# Nanobody binding to a DUF222 domain

The starting design is a nanobody modelled against a DUF222 domain-containing protein from Geodermatophilaceae, possibly just one domain of that protein.

Target: MTTLPADLLPEIDRRITAAHSALGTARTGFTEYPTGEALTECETAEATLNELLELRFALTRGVGGAHSRALARARAA

Starting nanobody: QVQLQESGGGLVQAGGSLRLSCKASGIISDDDLATWYRQAPGKERELVALIGPGDLTATVDSVKGRFTISRDNVQNTVYLEMNNLKPEDTAVYYCNAIFDATARSYWGQGTQVTVSS

The predicted pose of the binder on its target:
Amino acid sequence: MTTLPADLLPEIDRRITAAHSALGTARTGFTEYPTGEALTECETAEATLNELLELRFALTRGVGGAHSRALARARAA
Amino acid sequence: QVQLQESGGGLVQAGGSLRLSCKASGIISDDDLATWYRQAPGKERELVALIGPGDLTATVDSVKGRFTISRDNVQNTVYLEMNNLKPEDTAVYYCNAIFDATARSYWGQGTQVTVSS
């Protein structure tokens, strides 16, 4: 069972919103100039977003735990 | 880019203590998120502890009161103090940091903790 102080969850959500925006920017950049560097930027931004989502699910697992295990399975395998 | 290196793992008897360190090759700031995860053989990786802005921390219930996360931004190091260790704490412990300024995430390679009964 995972517990989280209430003031950490809004900070994580702020970072998820920022990471989602950064991914959108990276994808636009790749569409304009499809270079290897631009692709790497997209992959990096996507990985960060997914890790933040995994963290959020882990921290709220006591409410809806099955989702956290699905994300961890995808990461580990 | 930034590299994270865990250290401080090892073999310890139940009831013992260890301090894990996660040293970063870049600067860690108060705005960054740092996390310890662990993974036992045949099990899913699980969150252990998180430290975030303002040194706010969270720990999972199974280790609450026994483990404490902290960081030293002068040494660019995140710590996990583990006390009253139990055999069920046996796992590879991984450090993760998500840097606020770059929105980038980095992982260490892990350090083994083995608690004998």
């Amino acid at each position: 069972m995972t517990t989280l102080p209430a003031d950490l969850l809004p900070e994580i959500d702020r970072r998820i919103t920022a990471a989602h925006s950064a991914l959108g920017t990276a994808r636009t950049g790749f569409t304009e100039y499809p270079t290897g560097e631009a692709l790497t930027e997209c992959e990096t931004a996507e990985a960060t977003l997914n890790e933040l989502l995994e963290l959020r699910f882990a921290l709220t697992r006591g409410v809806g735990g099955a989702h956290s295990r699905a994300l961890a399975r995808a990461r580990a395998a | 880019q930034v590299q994270l290196q865990e250290s401080g793992g090892g073999l310890v008897q139940a009831g013992g203590s260890l301090r894990l360190s996660c040293k970063a090759s870049g600067i860690i700031s108060d705005d960054d998120l740092a996390t310890w995860y662990r993974q036992a053989p045949g099990k899913e990786r699980e969150l252990v502890a998180l430290i975030g802005p303002g040194d706010l921390t969270a720990t999972v219930d199974s280790v609450k009161g026994r483990f404490t996360i902290s960081r030293d931004n002068v040494q660019n190091t995140v710590y996990l103090e583990m006390n009253n260790l139990k055999p069920e704490d046996t796992a590879v412990y991984y450090c993760n940091a998500i840097f606020d300024a770059t929105a980038r995430s980095y992982w260490g390679q892990g350090t083994q903790v083995t608690v004998s009964s």

Numbering runs sequentially along each chain, without an antibody scheme. Residues belong to the nanobody unless called the target's. All structures and binding outcomes here come from computation, and none was measured.

The nanobody lies across a largely helical surface. CDR1 meets target R15, CDR2 reaches target D7, L8 and E11, and L47 and L50 cover target L55 and L59. CDR3 runs past target T48 and L52 and forms salt bridges with target R14, R15 and E41, while S105 and W107 hydrogen-bond to target E51.

1. What happens with L50->F in CDR2 and I98->S in CDR3? Predicted binding is reduced, and the variant cannot be placed reliably. L50 lay against target L55 and L59, and I98 against target L52. A ring may crowd the first site, or serine may leave the second underfilled.

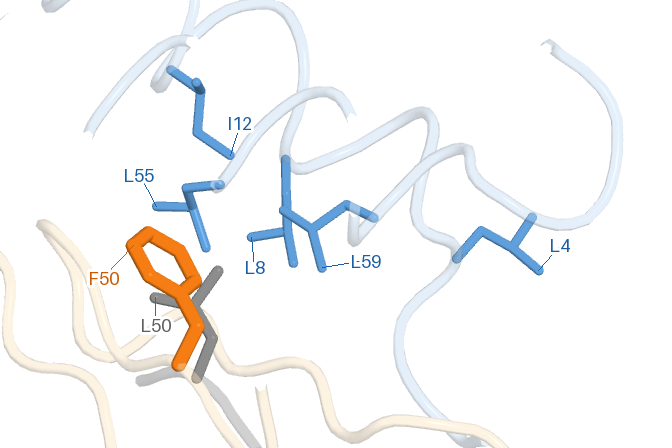
L50->F beside target L8, I12, L55 and L59, with the old side chain gray, the new one orange and target residues blue. In every panel, a dashed line is a polar contact in that particular model; a bond that most other predictions lack is treated as absent in the text.

2. How do D31->N in CDR1 and G52->M in CDR2 fare? Predicted binding is essentially unchanged. N31 keeps the hydrogen bond to target R15, which uses the backbone. M52 reaches target L8, E11 and I12, where glycine only grazed target L8, but the pair brings no net gain. The starting design stays.

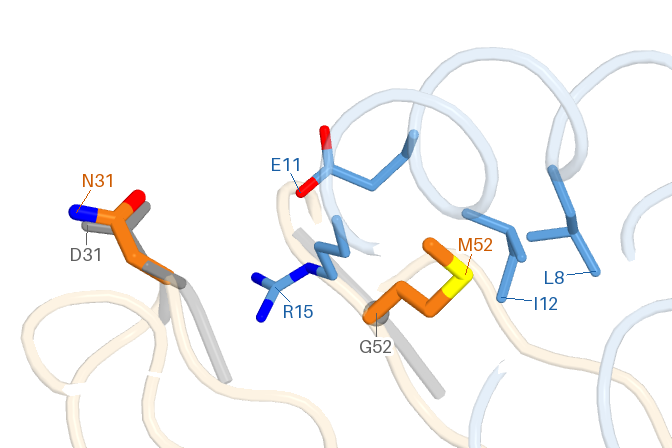
G52->M and D31->N with target L8, E11, I12 and R15.

3. What about L33->W in CDR1 with S105->T in CDR3? Computed binding goes down, with no dependable placement. L33 rested against target R15, while S105 hydrogen-bonded to target T48 and E51. Both replacements add bulk, and either may overfill its site.

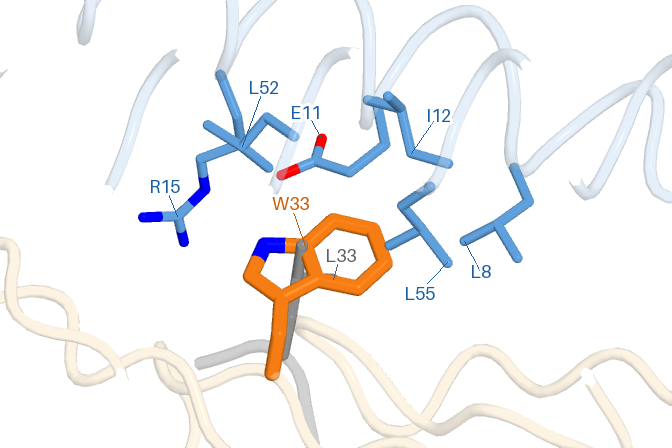
L33->W near target I12, R15, L52 and L55.

4. Does L56->I in CDR2 matter by itself? The prediction stays about level. Isoleucine keeps leucine's contacts with target D7 and L8 and adds target P5, so either shape seems to fit. It is not retained.

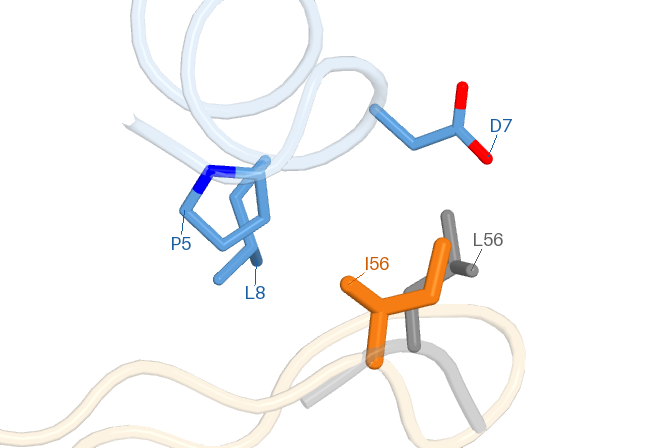
L56->I with target P5, D7 and L8.

5. What follows from D100->E and A103->V in CDR3? Predicted binding is improved, and both are carried forward. E100 still lies along target R15, though without aspartate's salt bridges to target R14 and R15. V103 trades a backbone hydrogen bond to target T48 for contact with target A18 and A19. Covering these alanines may help, but neither replacement is tested alone.

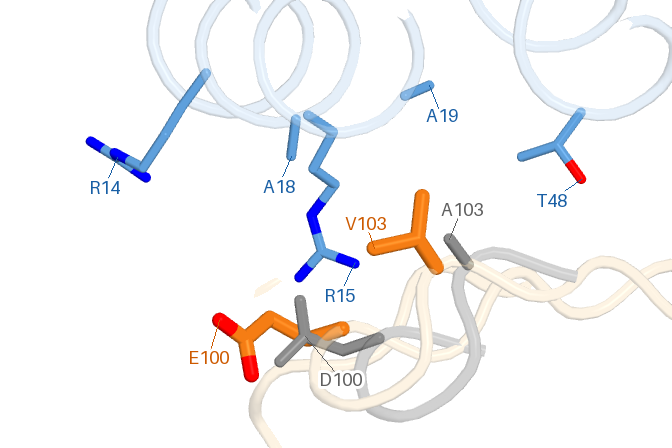
D100->E and A103->V with target R14, R15, A18, A19 and T48.

6. How does the best design so far respond to L50->R with R104->Y in CDR3? The variant falls far behind in the prediction, and its position is uncertain. Arginine brings charge to a site among target L8, L55 and L59, which is probably costly. Tyrosine also cannot reproduce R104's salt bridge to target E41.

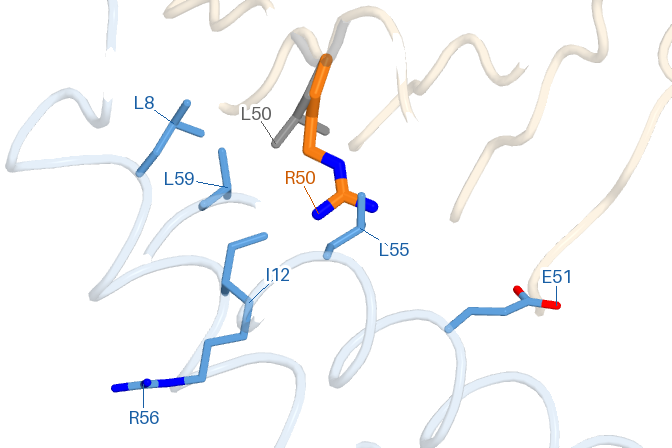
L50->R laid onto the earlier design's pose, near target L8, L55, R56 and L59.

7. What do L33->D and T35->A in CDR1 do? They are expected to reduce affinity sharply, and no reliable arrangement emerges. L33 covered target I12 and R15, whereas T35 only brushed target L55. Aspartate might seem a partner for the arginine, but losing nonpolar cover there could outweigh any attraction.

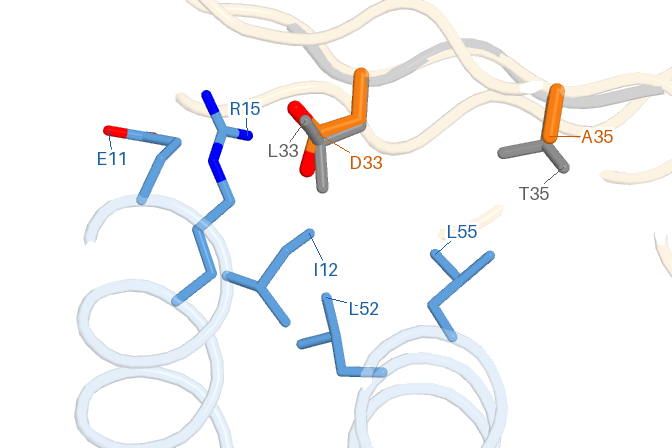
L33->D and T35->A laid onto the earlier design's pose, near target I12, R15 and L55.

8. And T35->E with L56->I? The calculation strongly disfavors this variant and cannot settle its placement. L56->I was harmless alone in the starting design, which points toward E35. A long, charged side chain probably fits poorly where threonine just reached target L55.

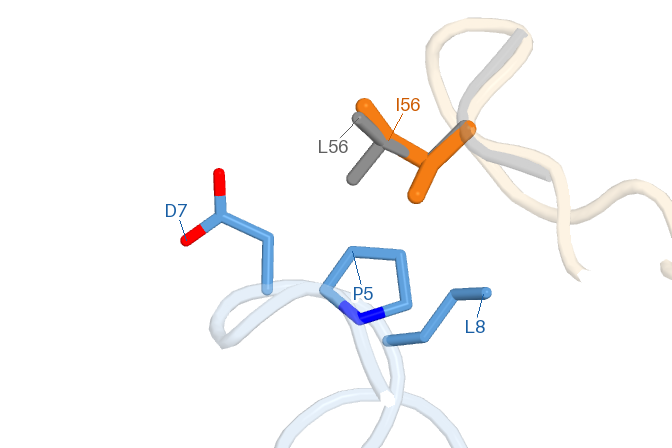
L56->I laid onto the earlier design's pose, with target P5, D7 and L8.

9. What if L33->D is paired with L56->H? Computed binding goes down steeply, and the complex is poorly defined. The leucines had covered target I12 and R15 and target D7 and L8, respectively. A second large loss involving D33 casts suspicion on it, although histidine may contribute.

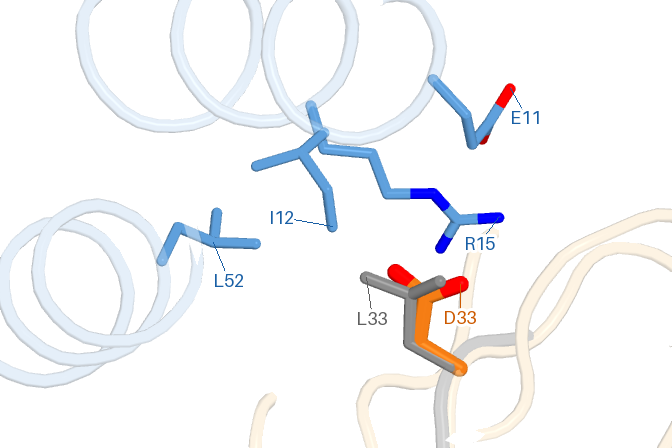
L33->D laid onto the earlier design's pose, with target E11, I12, R15 and L52.

10. How does L33->M do alongside L56->I? Predicted binding is reduced. M33 still touches target I12 and R15, while I56 keeps target L8 and swaps target D7 for T3. E100 even gains a salt bridge to target R15. These contacts do not explain the loss, though leucine's branched shape may suit position 33 better.

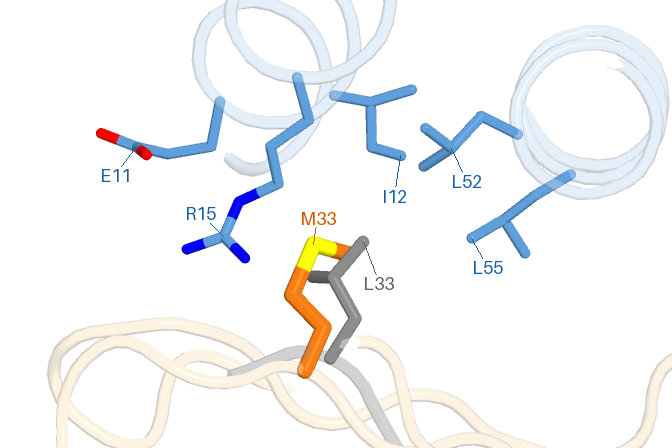
L33->M with target I12, R15, L52 and L55.

11. What comes of T57->Q in CDR2 with V103->W? The variant comes out behind in the prediction. Like threonine, Q57 only skims the target's N-terminal end. W103 leaves target A18 and A19 for target A22 and A45, and its backbone bonds to target T48. E100 pairs with target R15 but also nears the like-charged target E11. The large ring may be shifting the loop unfavorably.

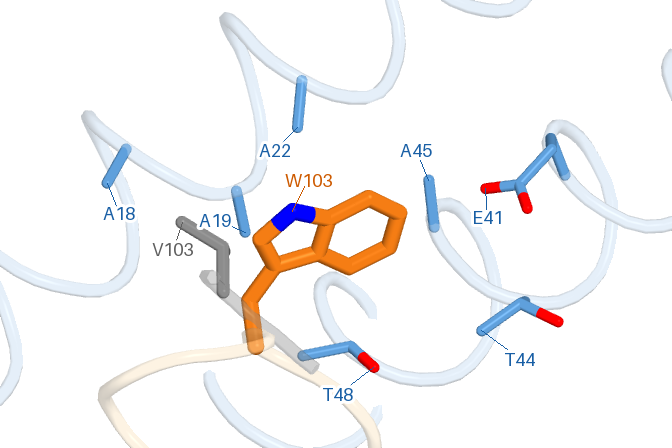
V103->W with target A18, A19, A22, A45 and T48.

12. What is the effect of D31->G with R104->I? Computed binding holds about steady, and neither is kept. Glycine preserves the backbone bond to target R15. I104 stays against target T44 but gives up the salt bridge to target E41, suggesting that this bridge is dispensable or compensated here.

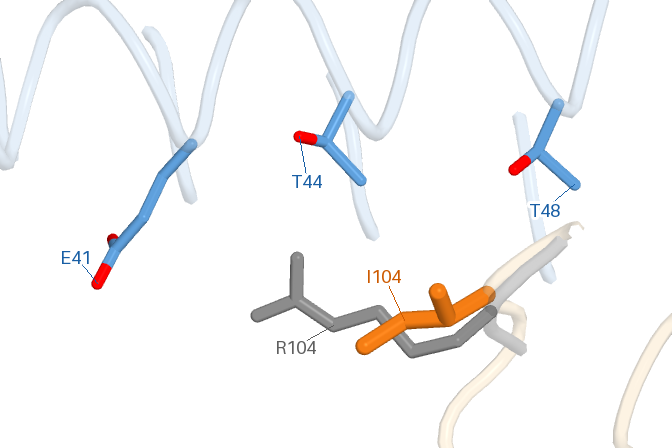
R104->I with target E41, T44 and T48.

13. What does G52->L do alone? It is expected to enhance affinity and joins the best design so far. Leucine meets target L8, E11 and I12, apparently filling space that glycine left open, even as L50 and L56 loosen their contact with target L8. Methionine reached the same residues without a gain in another background, so filling the space may not be enough.

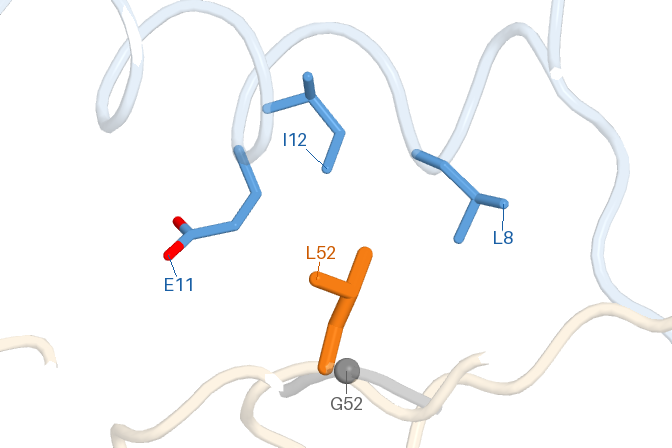
G52->L with target L8, E11 and I12.

14. Where do L52->I and V103->F lead? Predicted binding is about the same, so the best design so far stands. I52 keeps target L8 and E11 but loses target I12. F103 exchanges target A19 for A22 and adds a backbone bond to target T48. The gains and losses may cancel.

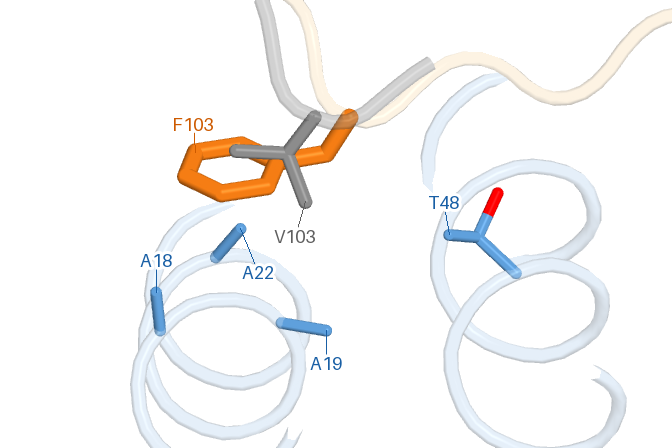
V103->F with target A18, A19, A22 and T48.

15. How do I98->E and V103->K fare? Predicted binding is greatly reduced. E98 replaces a backbone bond to target R15 with a salt bridge, but remains against target T48 and L52. K103 keeps target A18 and loses target A19. Placing charges against these largely nonpolar surfaces probably costs more than the bridge returns.

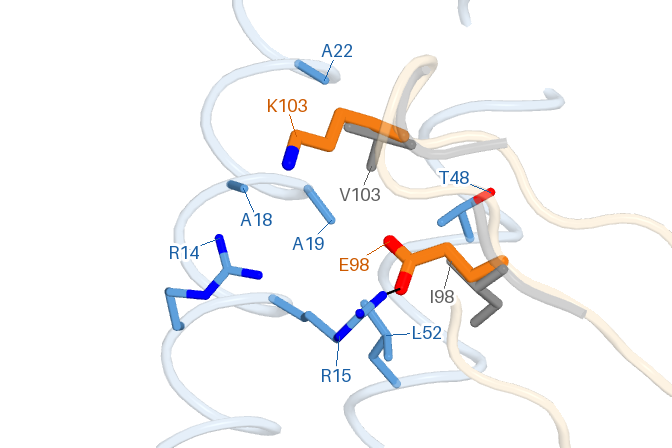
I98->E and V103->K with target R15, A18, A19, T48 and L52.

16. What about L56->K alone? The calculation shows no clear preference, and leucine stays. By now L56 only brushes target D7 and L8. Lysine rests against target L8, presumably using its hydrocarbon stem while its charge stays in solvent.

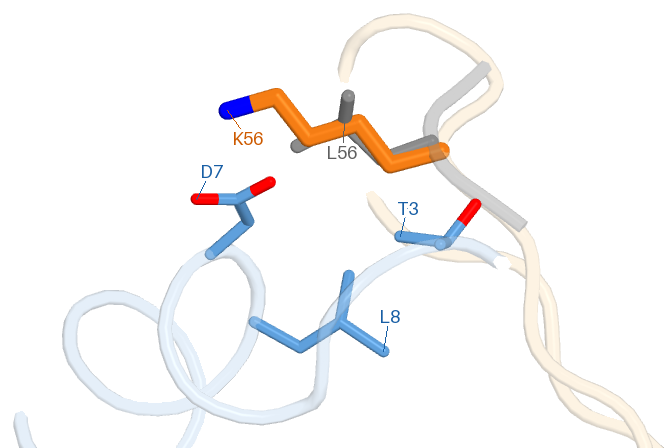
L56->K with target T3, D7 and L8.

17. What happens with L52->D and L56->I? Computed binding goes up, and both are carried forward. D52 touches target L8 and E11, loses target I12, and sits close to target E11's like charge, so its own contacts do not explain the gain. The surroundings may: I56 and L50 now both press against target L8, and E100 forms a salt bridge with target R15. Neither replacement is isolated in this background.

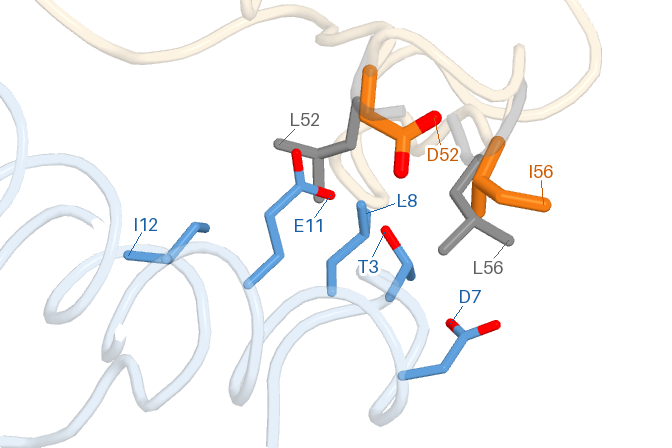
L52->D and L56->I with target D7, L8, E11 and I12.

18. How does the design take T35->L with S105->A? The pair is heavily disfavored by the calculation. L35 makes fuller contact with target L55, but A105 lacks the hydroxyl that bonded to target E51 and draws back from target T48. R45 also loses its salt bridge to target E54, although N96 gains a bond to target E51. Crowding at 35, the missing hydroxyl, or both could be responsible.

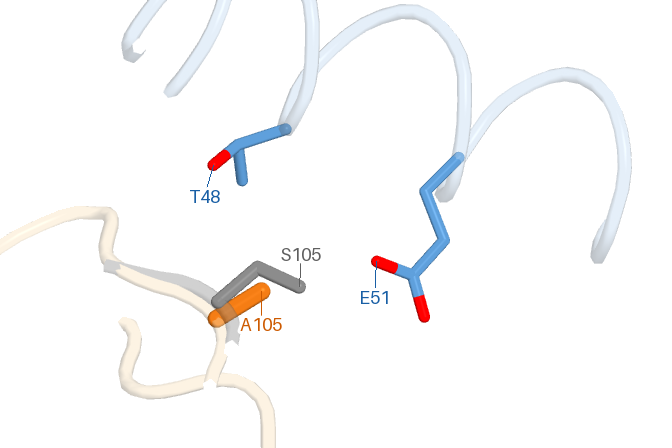
S105->A with target T48 and E51.

19. What results from L50->P with R104->Y? Predicted binding is much reduced. P50 still meets target L8 and L55 and adds target L59, while Y104 keeps target T44 but loses the bridge to target E41. The nanobody shifts, and E100 loses its hold on target R15. Since I104 was tolerated without that bridge, proline distorting the backbone is a plausible cause, though tyrosine is never tested alone.

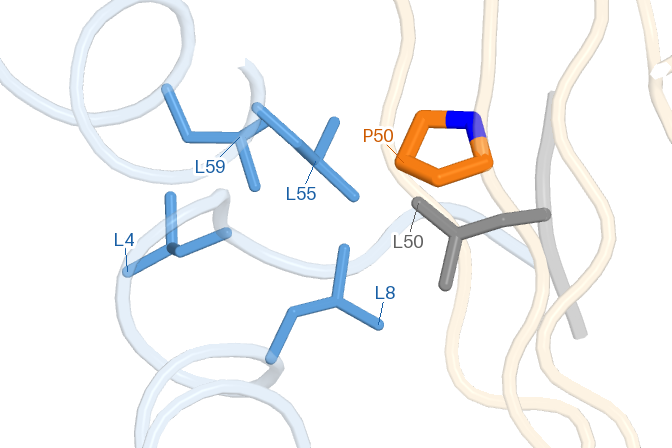
L50->P with target L4, L8, L55 and L59.

The best design overall is variant 17, which differs from the start by G52->D, L56->I, D100->E and A103->V. Its predicted binding is greatly improved, and the modelled interface carries moderate confidence.

Final nanobody: QVQLQESGGGLVQAGGSLRLSCKASGIISDDDLATWYRQAPGKERELVALIDPGDITATVDSVKGRFTISRDNVQNTVYLEMNNLKPEDTAVYYCNAIFEATVRSYWGQGTQVTVSS

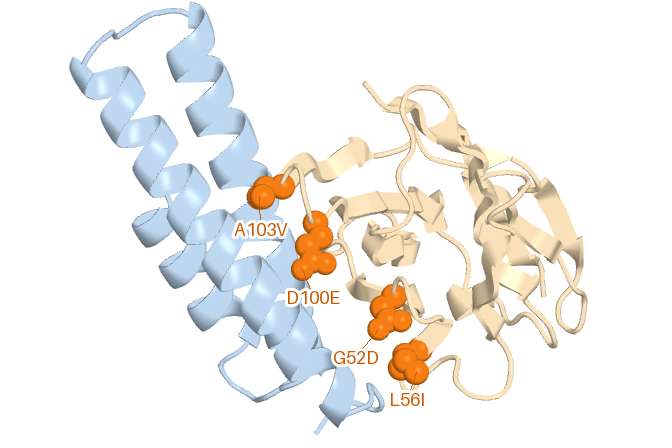
The whole final complex, with the target pale blue, the nanobody pale orange and side chains that differ from the start as orange spheres.

The predictions favor a nonpolar center of moderate-sized side chains: L33, L47 and L50 around target L55, and I98 against target L52. Valine at 103 suits the small residues around target A19 and A22. Around this center, the favored design has E100 pairing with target R14 and R15, and S105 and W107 hydrogen-bonding to target E51. Near target L8, position 52 does well with leucine, or with aspartate alongside I56, so no simple polarity rule applies. Positions 31 and 56 appear more forgiving, and the charge at 104 may be optional.

The predictions argue against charge at 33, 35, 50, 98 or 103, tryptophan at 33 or 103, phenylalanine or proline at 50, and replacing S105. Each of these was tried alongside another replacement, so the blame on any one position remains an inference.